Designing a minibinder against a Sphingomonas RelE/ParE family toxin

The target is a type II toxin-antitoxin system toxin of the RelE/ParE family, from an unclassified Sphingomonas, and the binder has 87 residues.

Target sequence: MRLLWETKARNELRAILDYIGDRNVSAAARMEDAIFGTVEMVLRNPFMYRPGRVRGTREAVAHPNYVIVYKADDDTVTILAVLHARQRYP

Starting design: DLLNFSKEEKEEFILSQLSKLRKRQIERVKKVENEEEREKLIEEIIKDMRPYFERLVDRFFSDDPEMLKKLKEQVEKELKELEKEIR

The binder lays two helices across a helical face of the toxin. Its first helix runs along target R10 to D22, with F13 against target L13 and R14 and salt bridges on either side. Its second helix covers target V25 to E40, with Y52 over target A28 and A29, and R55 and R59 facing acidic residues. The binder's N-terminal loop rests on the target strand at L4 and W5. All structures here are computed, and every statement about binding is a prediction from the modelled interface, not a measurement.

1. With K20->S, R24->K, Q25->M and L68->M together, predicted binding improves over the starting design. Binder position 20 gives up its salt bridge to target D18, and K24 stays against target D22 without the arginine's salt bridge. M25 settles onto D22, where glutamine only grazed the target, while position 68 remains outside the interface. The added packing may outweigh the lost charge pairs, but no single mutation can be credited. This variant becomes the running best.

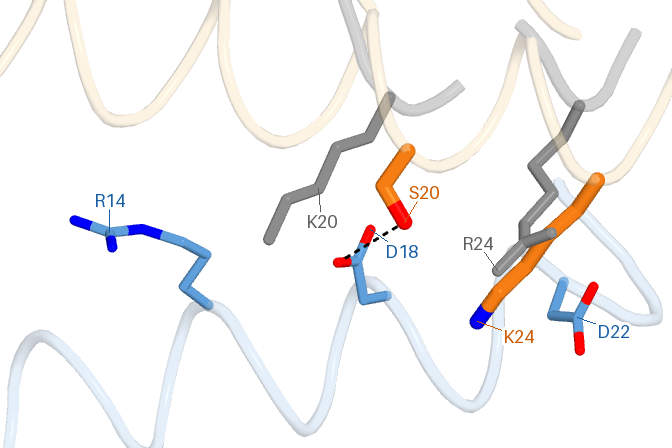
Binder R24->K and K20->S near target R14, D18 and D22, with old side chains in gray, new ones in orange and target residues in blue. Here and below, any dashes link polar atoms that lie close in one sampled model; the text goes by what most predictions agree on, which may be fewer bonds.

2. The F13->Y, M25->V, D48->M and R59->N mutations are predicted to compromise affinity severely. The variant cannot be placed reliably on the target, so only the old contacts are informative: F13 lay on target L13, R14 and L17, M25 on D22, D48 on V25, and R59 paired with E32 and D33. Both binder helices are disturbed at once, leaving the cause open, and the set is dropped.

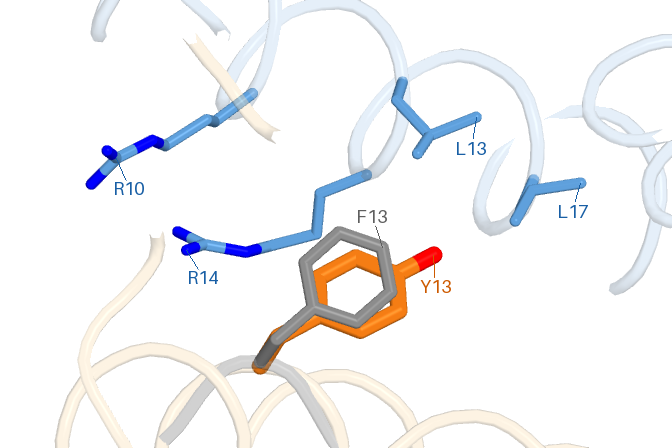
Binder F13->Y by target R10, L13, R14 and L17, with the variant laid onto the earlier design's pose.

3. Assuming the binder acquires Q17->L, the complex is expected to be more stable. The glutamine hydrogen-bonded to the backbone of target L17. The leucine instead nestles against target L17 and D18, and binder K24 gains a salt bridge to D18. This spot beside a target leucine seems to suit nonpolar contact better than an amide, and the mutation is kept.

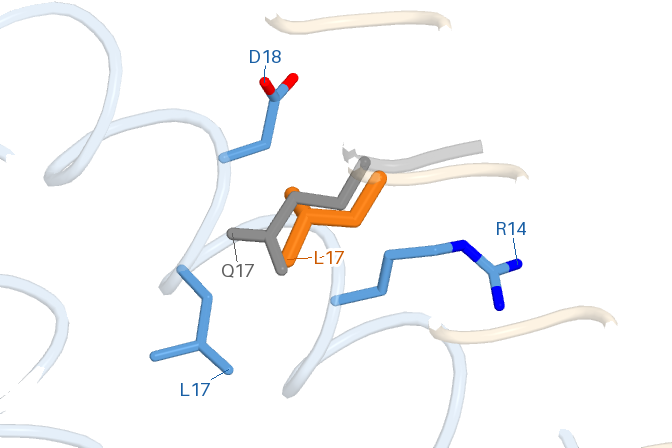
Binder Q17->L with target R14, L17 and D18.

4. For Y52->F, the prediction is a large improvement over the running best. Both rings cover target V25, A28 and A29, and the phenylalanine also reaches target L17 in this model. Only a hydroxyl has been removed, so the likely explanation is that this nonpolar patch makes a polar group costly to bury. F52 is carried forward.

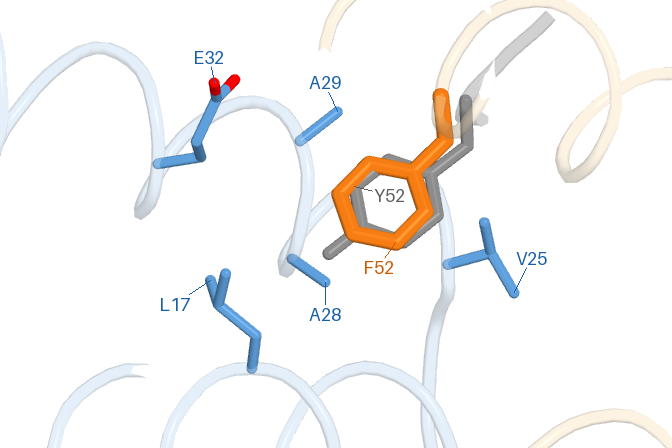
Binder Y52->F among target L17, V25, A28, A29 and E32.

5. The R28->K mutation leaves predicted affinity about where it was. The binder's arginine only brushed target D22, and the lysine hydrogen-bonds to that residue's backbone. An exposed hydrogen bond at the rim competes with water, which may be why it adds so little. R28 stays.

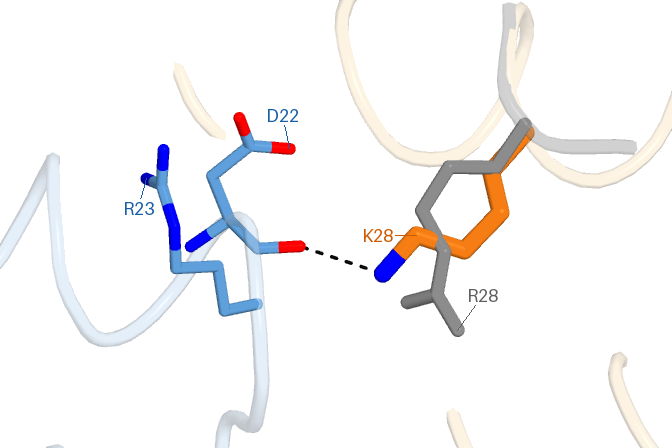
Binder R28->K beside target D22 and R23.

6. If the binder takes on E9->W, D48->I, L56->R and R59->Y, the modelled complex is much less stable. No trustworthy binding arrangement emerges. Previously, E9 paired with target R10, D48 touched V25, L56 leaned on E32, and R59 bridged to E32 and D33. Lost charge pairing and added bulk are both plausible causes, but they cannot be separated here. The running best stands.

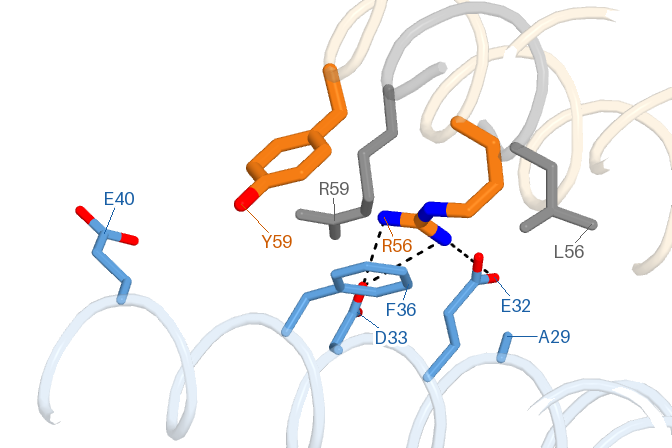
Binder R59->Y and L56->R facing target A29, E32, D33, F36 and E40.

7. With L21->K, predicted binding falls far below the running best. The binder's leucine lay over target D18 and G21. The lysine hydrogen-bonds to the backbone of target L17, D18 and I20 and forms a salt bridge to D22, as does binder K24, but binder M49 loses contact with target V25. Glycine leaves a shallow hollow on a helix, and covering it with a nonpolar side chain appears to be worth more than these polar bonds. L21 is retained.

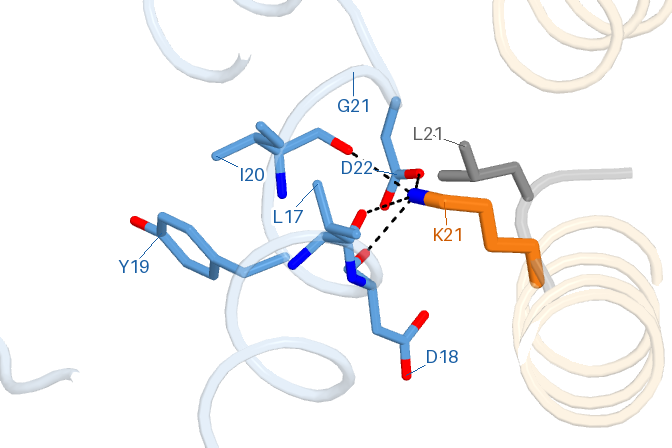
Binder L21->K along target L17, D18, Y19, I20, G21 and D22.

8. The L3->Y, S16->K, K24->V and R59->Q mutations sharply reduce predicted affinity. The model finds no dependable placement for this variant. Binder L3 had rested on target W5 and F36, S16 had skimmed R14, and K24 and R59 had supplied salt bridges. A lysine next to target R14 could be repelled, and valine cannot pair with D18, though neither effect is isolated. The set is discarded.

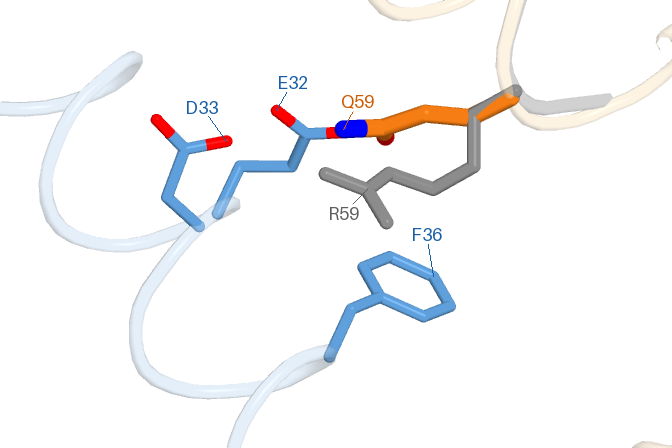
Binder R59->Q near target E32, D33 and F36, with the variant laid onto the earlier design's pose.

9. Given L3->V, E9->Q and L56->M, the complex is predicted to be more stable. Binder V3 keeps the contact with target F36 but not the one with W5. Q9 lies against target R10 in place of a salt bridge, binder F13 now touches R10 too, and M56 takes over the contact with target E32. The gain belongs to the group, but it shows that an acid opposite R10 is not required. All three are kept.

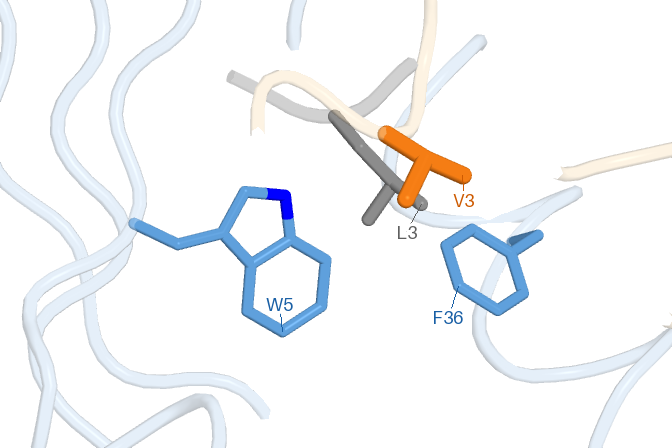
Binder L3->V with target W5 and F36.

10. For F13->N, the call is a steep drop in predicted binding. The binder's ring spanned target L13 and L17 and the long side chains of R10 and R14, and with asparagine the model no longer settles on a convincing complex. A short polar group presumably cannot fill that space, which marks F13 as an anchor. It remains in place.

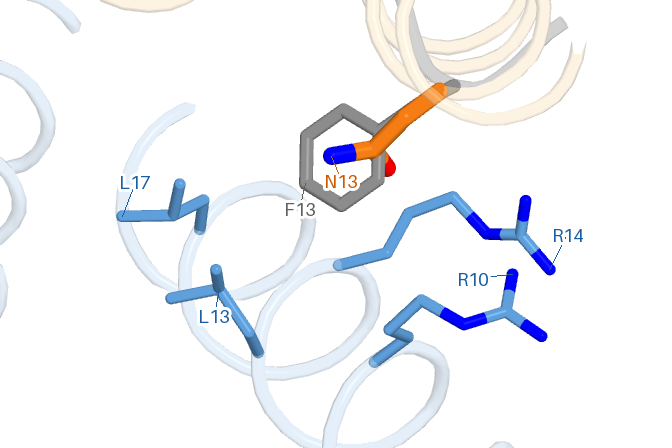
Binder F13->N with target R10, L13, R14 and L17.

11. The F5->M mutation lowers predicted affinity. Binder F5 touched both target W5 and R10, whereas methionine keeps only R10, and binder Q9 loses its own contact with R10. A flat ring probably fits between tryptophan and arginine better than a flexible chain does, so F5 stays.

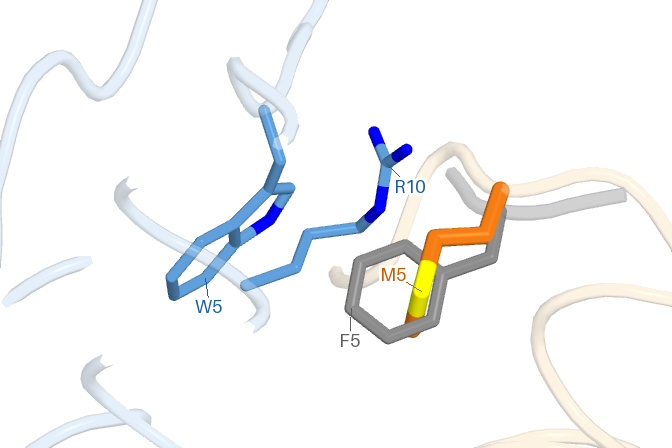
Binder F5->M with target W5 and R10.

12. Assuming the binder acquires N4->G, the complex should be more stable by prediction. The asparagine lay against target L3 and L4 and hydrogen-bonded to the backbone of L3. Glycine makes only glancing contact with that strand, but binder V3 gains a backbone hydrogen bond to target W5. Removing the side chain may let the loop adopt a better-fitting shape. G4 joins the running best.

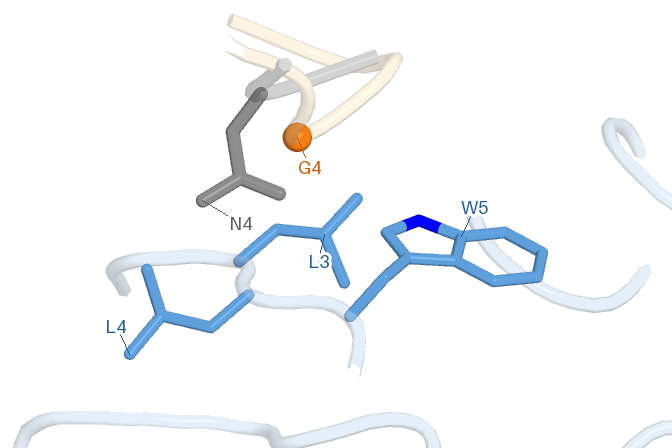
Binder N4->G next to target L3, L4 and W5.

13. With R59->Q alone, predicted binding is essentially unchanged. Glutamine still touches target F36, but the salt bridges to E32 and D33 disappear, along with binder M56's contact with E32. Those charge pairs apparently contribute little overall, which suggests that the drop in variant 8 depended on its other mutations. The running best keeps R59.

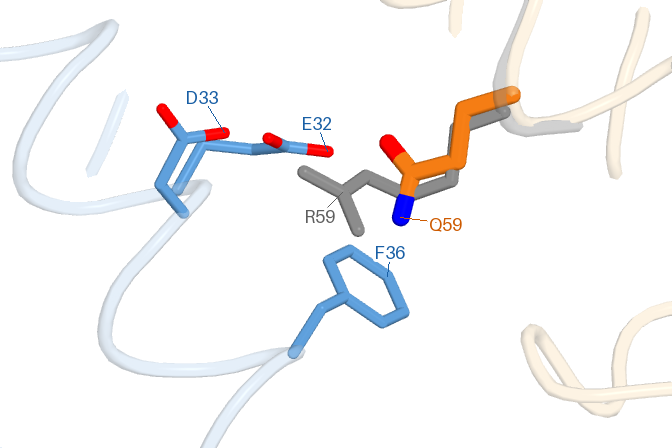
Binder R59->Q with target E32, D33 and F36.

14. The G4->M mutation is expected to cost affinity. Methionine sits on target L4, which glycine hardly touched, and binder L2 picks up target L4 and T78. Binder V3 trades its earlier hydrogen bond to W5 for one between the two backbones and leaves target F36, while Q9 leaves R10. Since glycine also outperforms asparagine, a side chain here seems to pull the loop from its preferred position. G4 is retained.

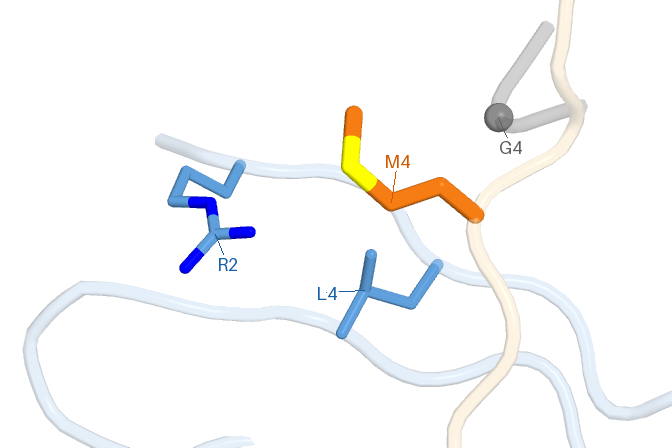
Binder G4->M near target R2 and L4, with the old binder laid onto the new pose.

15. Should the binder acquire E12->A, F13->L and L17->F, the modelled complex is far less stable. A12 loses the salt bridge to target R14, and leucine at position 13 only grazes target L13 and R14. F17 keeps the same neighbours as the leucine it replaces, but binder S20, L21 and K24 all let go of target D18. New contacts elsewhere, including binder F5 with target F36, do not compensate. The result fits an anchoring role for F13 without isolating it, and the set is dropped.

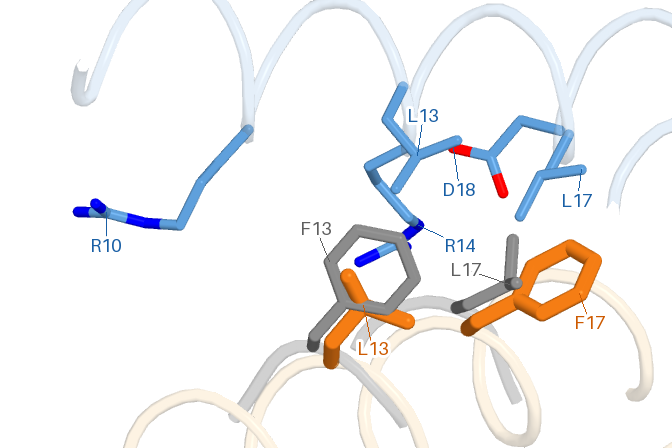
Binder L17->F and F13->L with target R10, L13, R14, L17 and D18.

16. For L2->F, F5->H, E12->V and M56->Q, predicted binding is much weaker than for the running best. Binder position 2 moves from target E40 to W5, R10 and F36. H5 hydrogen-bonds to R10 but loses W5, V12 abandons the salt bridge to R14, and Q56 adds a hydrogen bond to E32. Binder V3 and Q9 also lose their hold on the target. The loop rearrangement and the missing salt bridge may both contribute, and none of these mutations is kept.

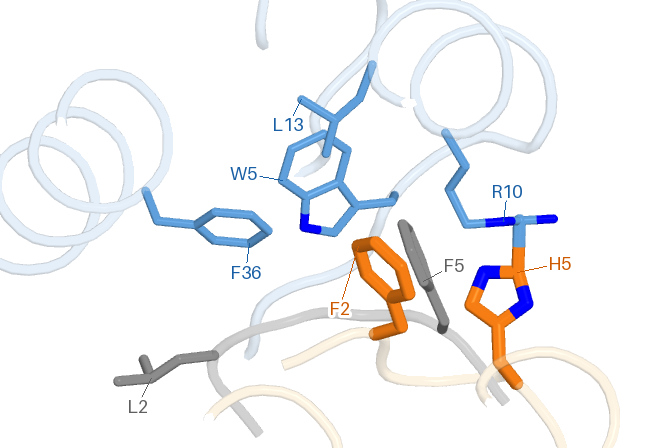
Binder L2->F and F5->H with target W5, R10, L13 and F36, with the old binder laid onto the new pose.

The overall best is variant 12, which has a confidently modelled interface and is predicted to bind far better than the start. It carries L3->V, N4->G, E9->Q, Q17->L, K20->S, R24->K, Q25->M, Y52->F, L56->M and L68->M.

Final design: DLVGFSKEQKEEFILSLLSSLRKKMIERVKKVENEEEREKLIEEIIKDMRPFFERMVDRFFSDDPEMMKKLKEQVEKELKELEKEIR

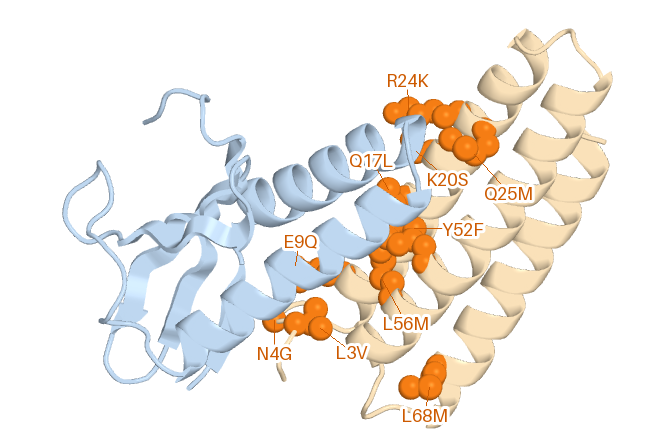
The final complex, with the target in pale blue, the binder in pale orange and side chains that differ from the start as orange spheres.

Against this target, the predictions favor well-fitted nonpolar side chains along the helical face. That means phenylalanine at binder position 13 over target R10, L13, R14 and L17, leucines at 17 and 21 covering target L17, D18 and G21, and phenylalanine rather than tyrosine at 52 over target V25, A28 and A29. In the binder's loop, they favor phenylalanine at 5 against target W5 and R10, with glycine at 4.

At the edges, binder E12 opposite target R14 and K24 opposite D18 look worth keeping, although they were only removed alongside other changes. Position 28 tolerates lysine and position 59 glutamine. The predictions argue against a small polar residue at 13, a lysine at 21, and trading snug nonpolar contact for extra hydrogen bonds or salt bridges.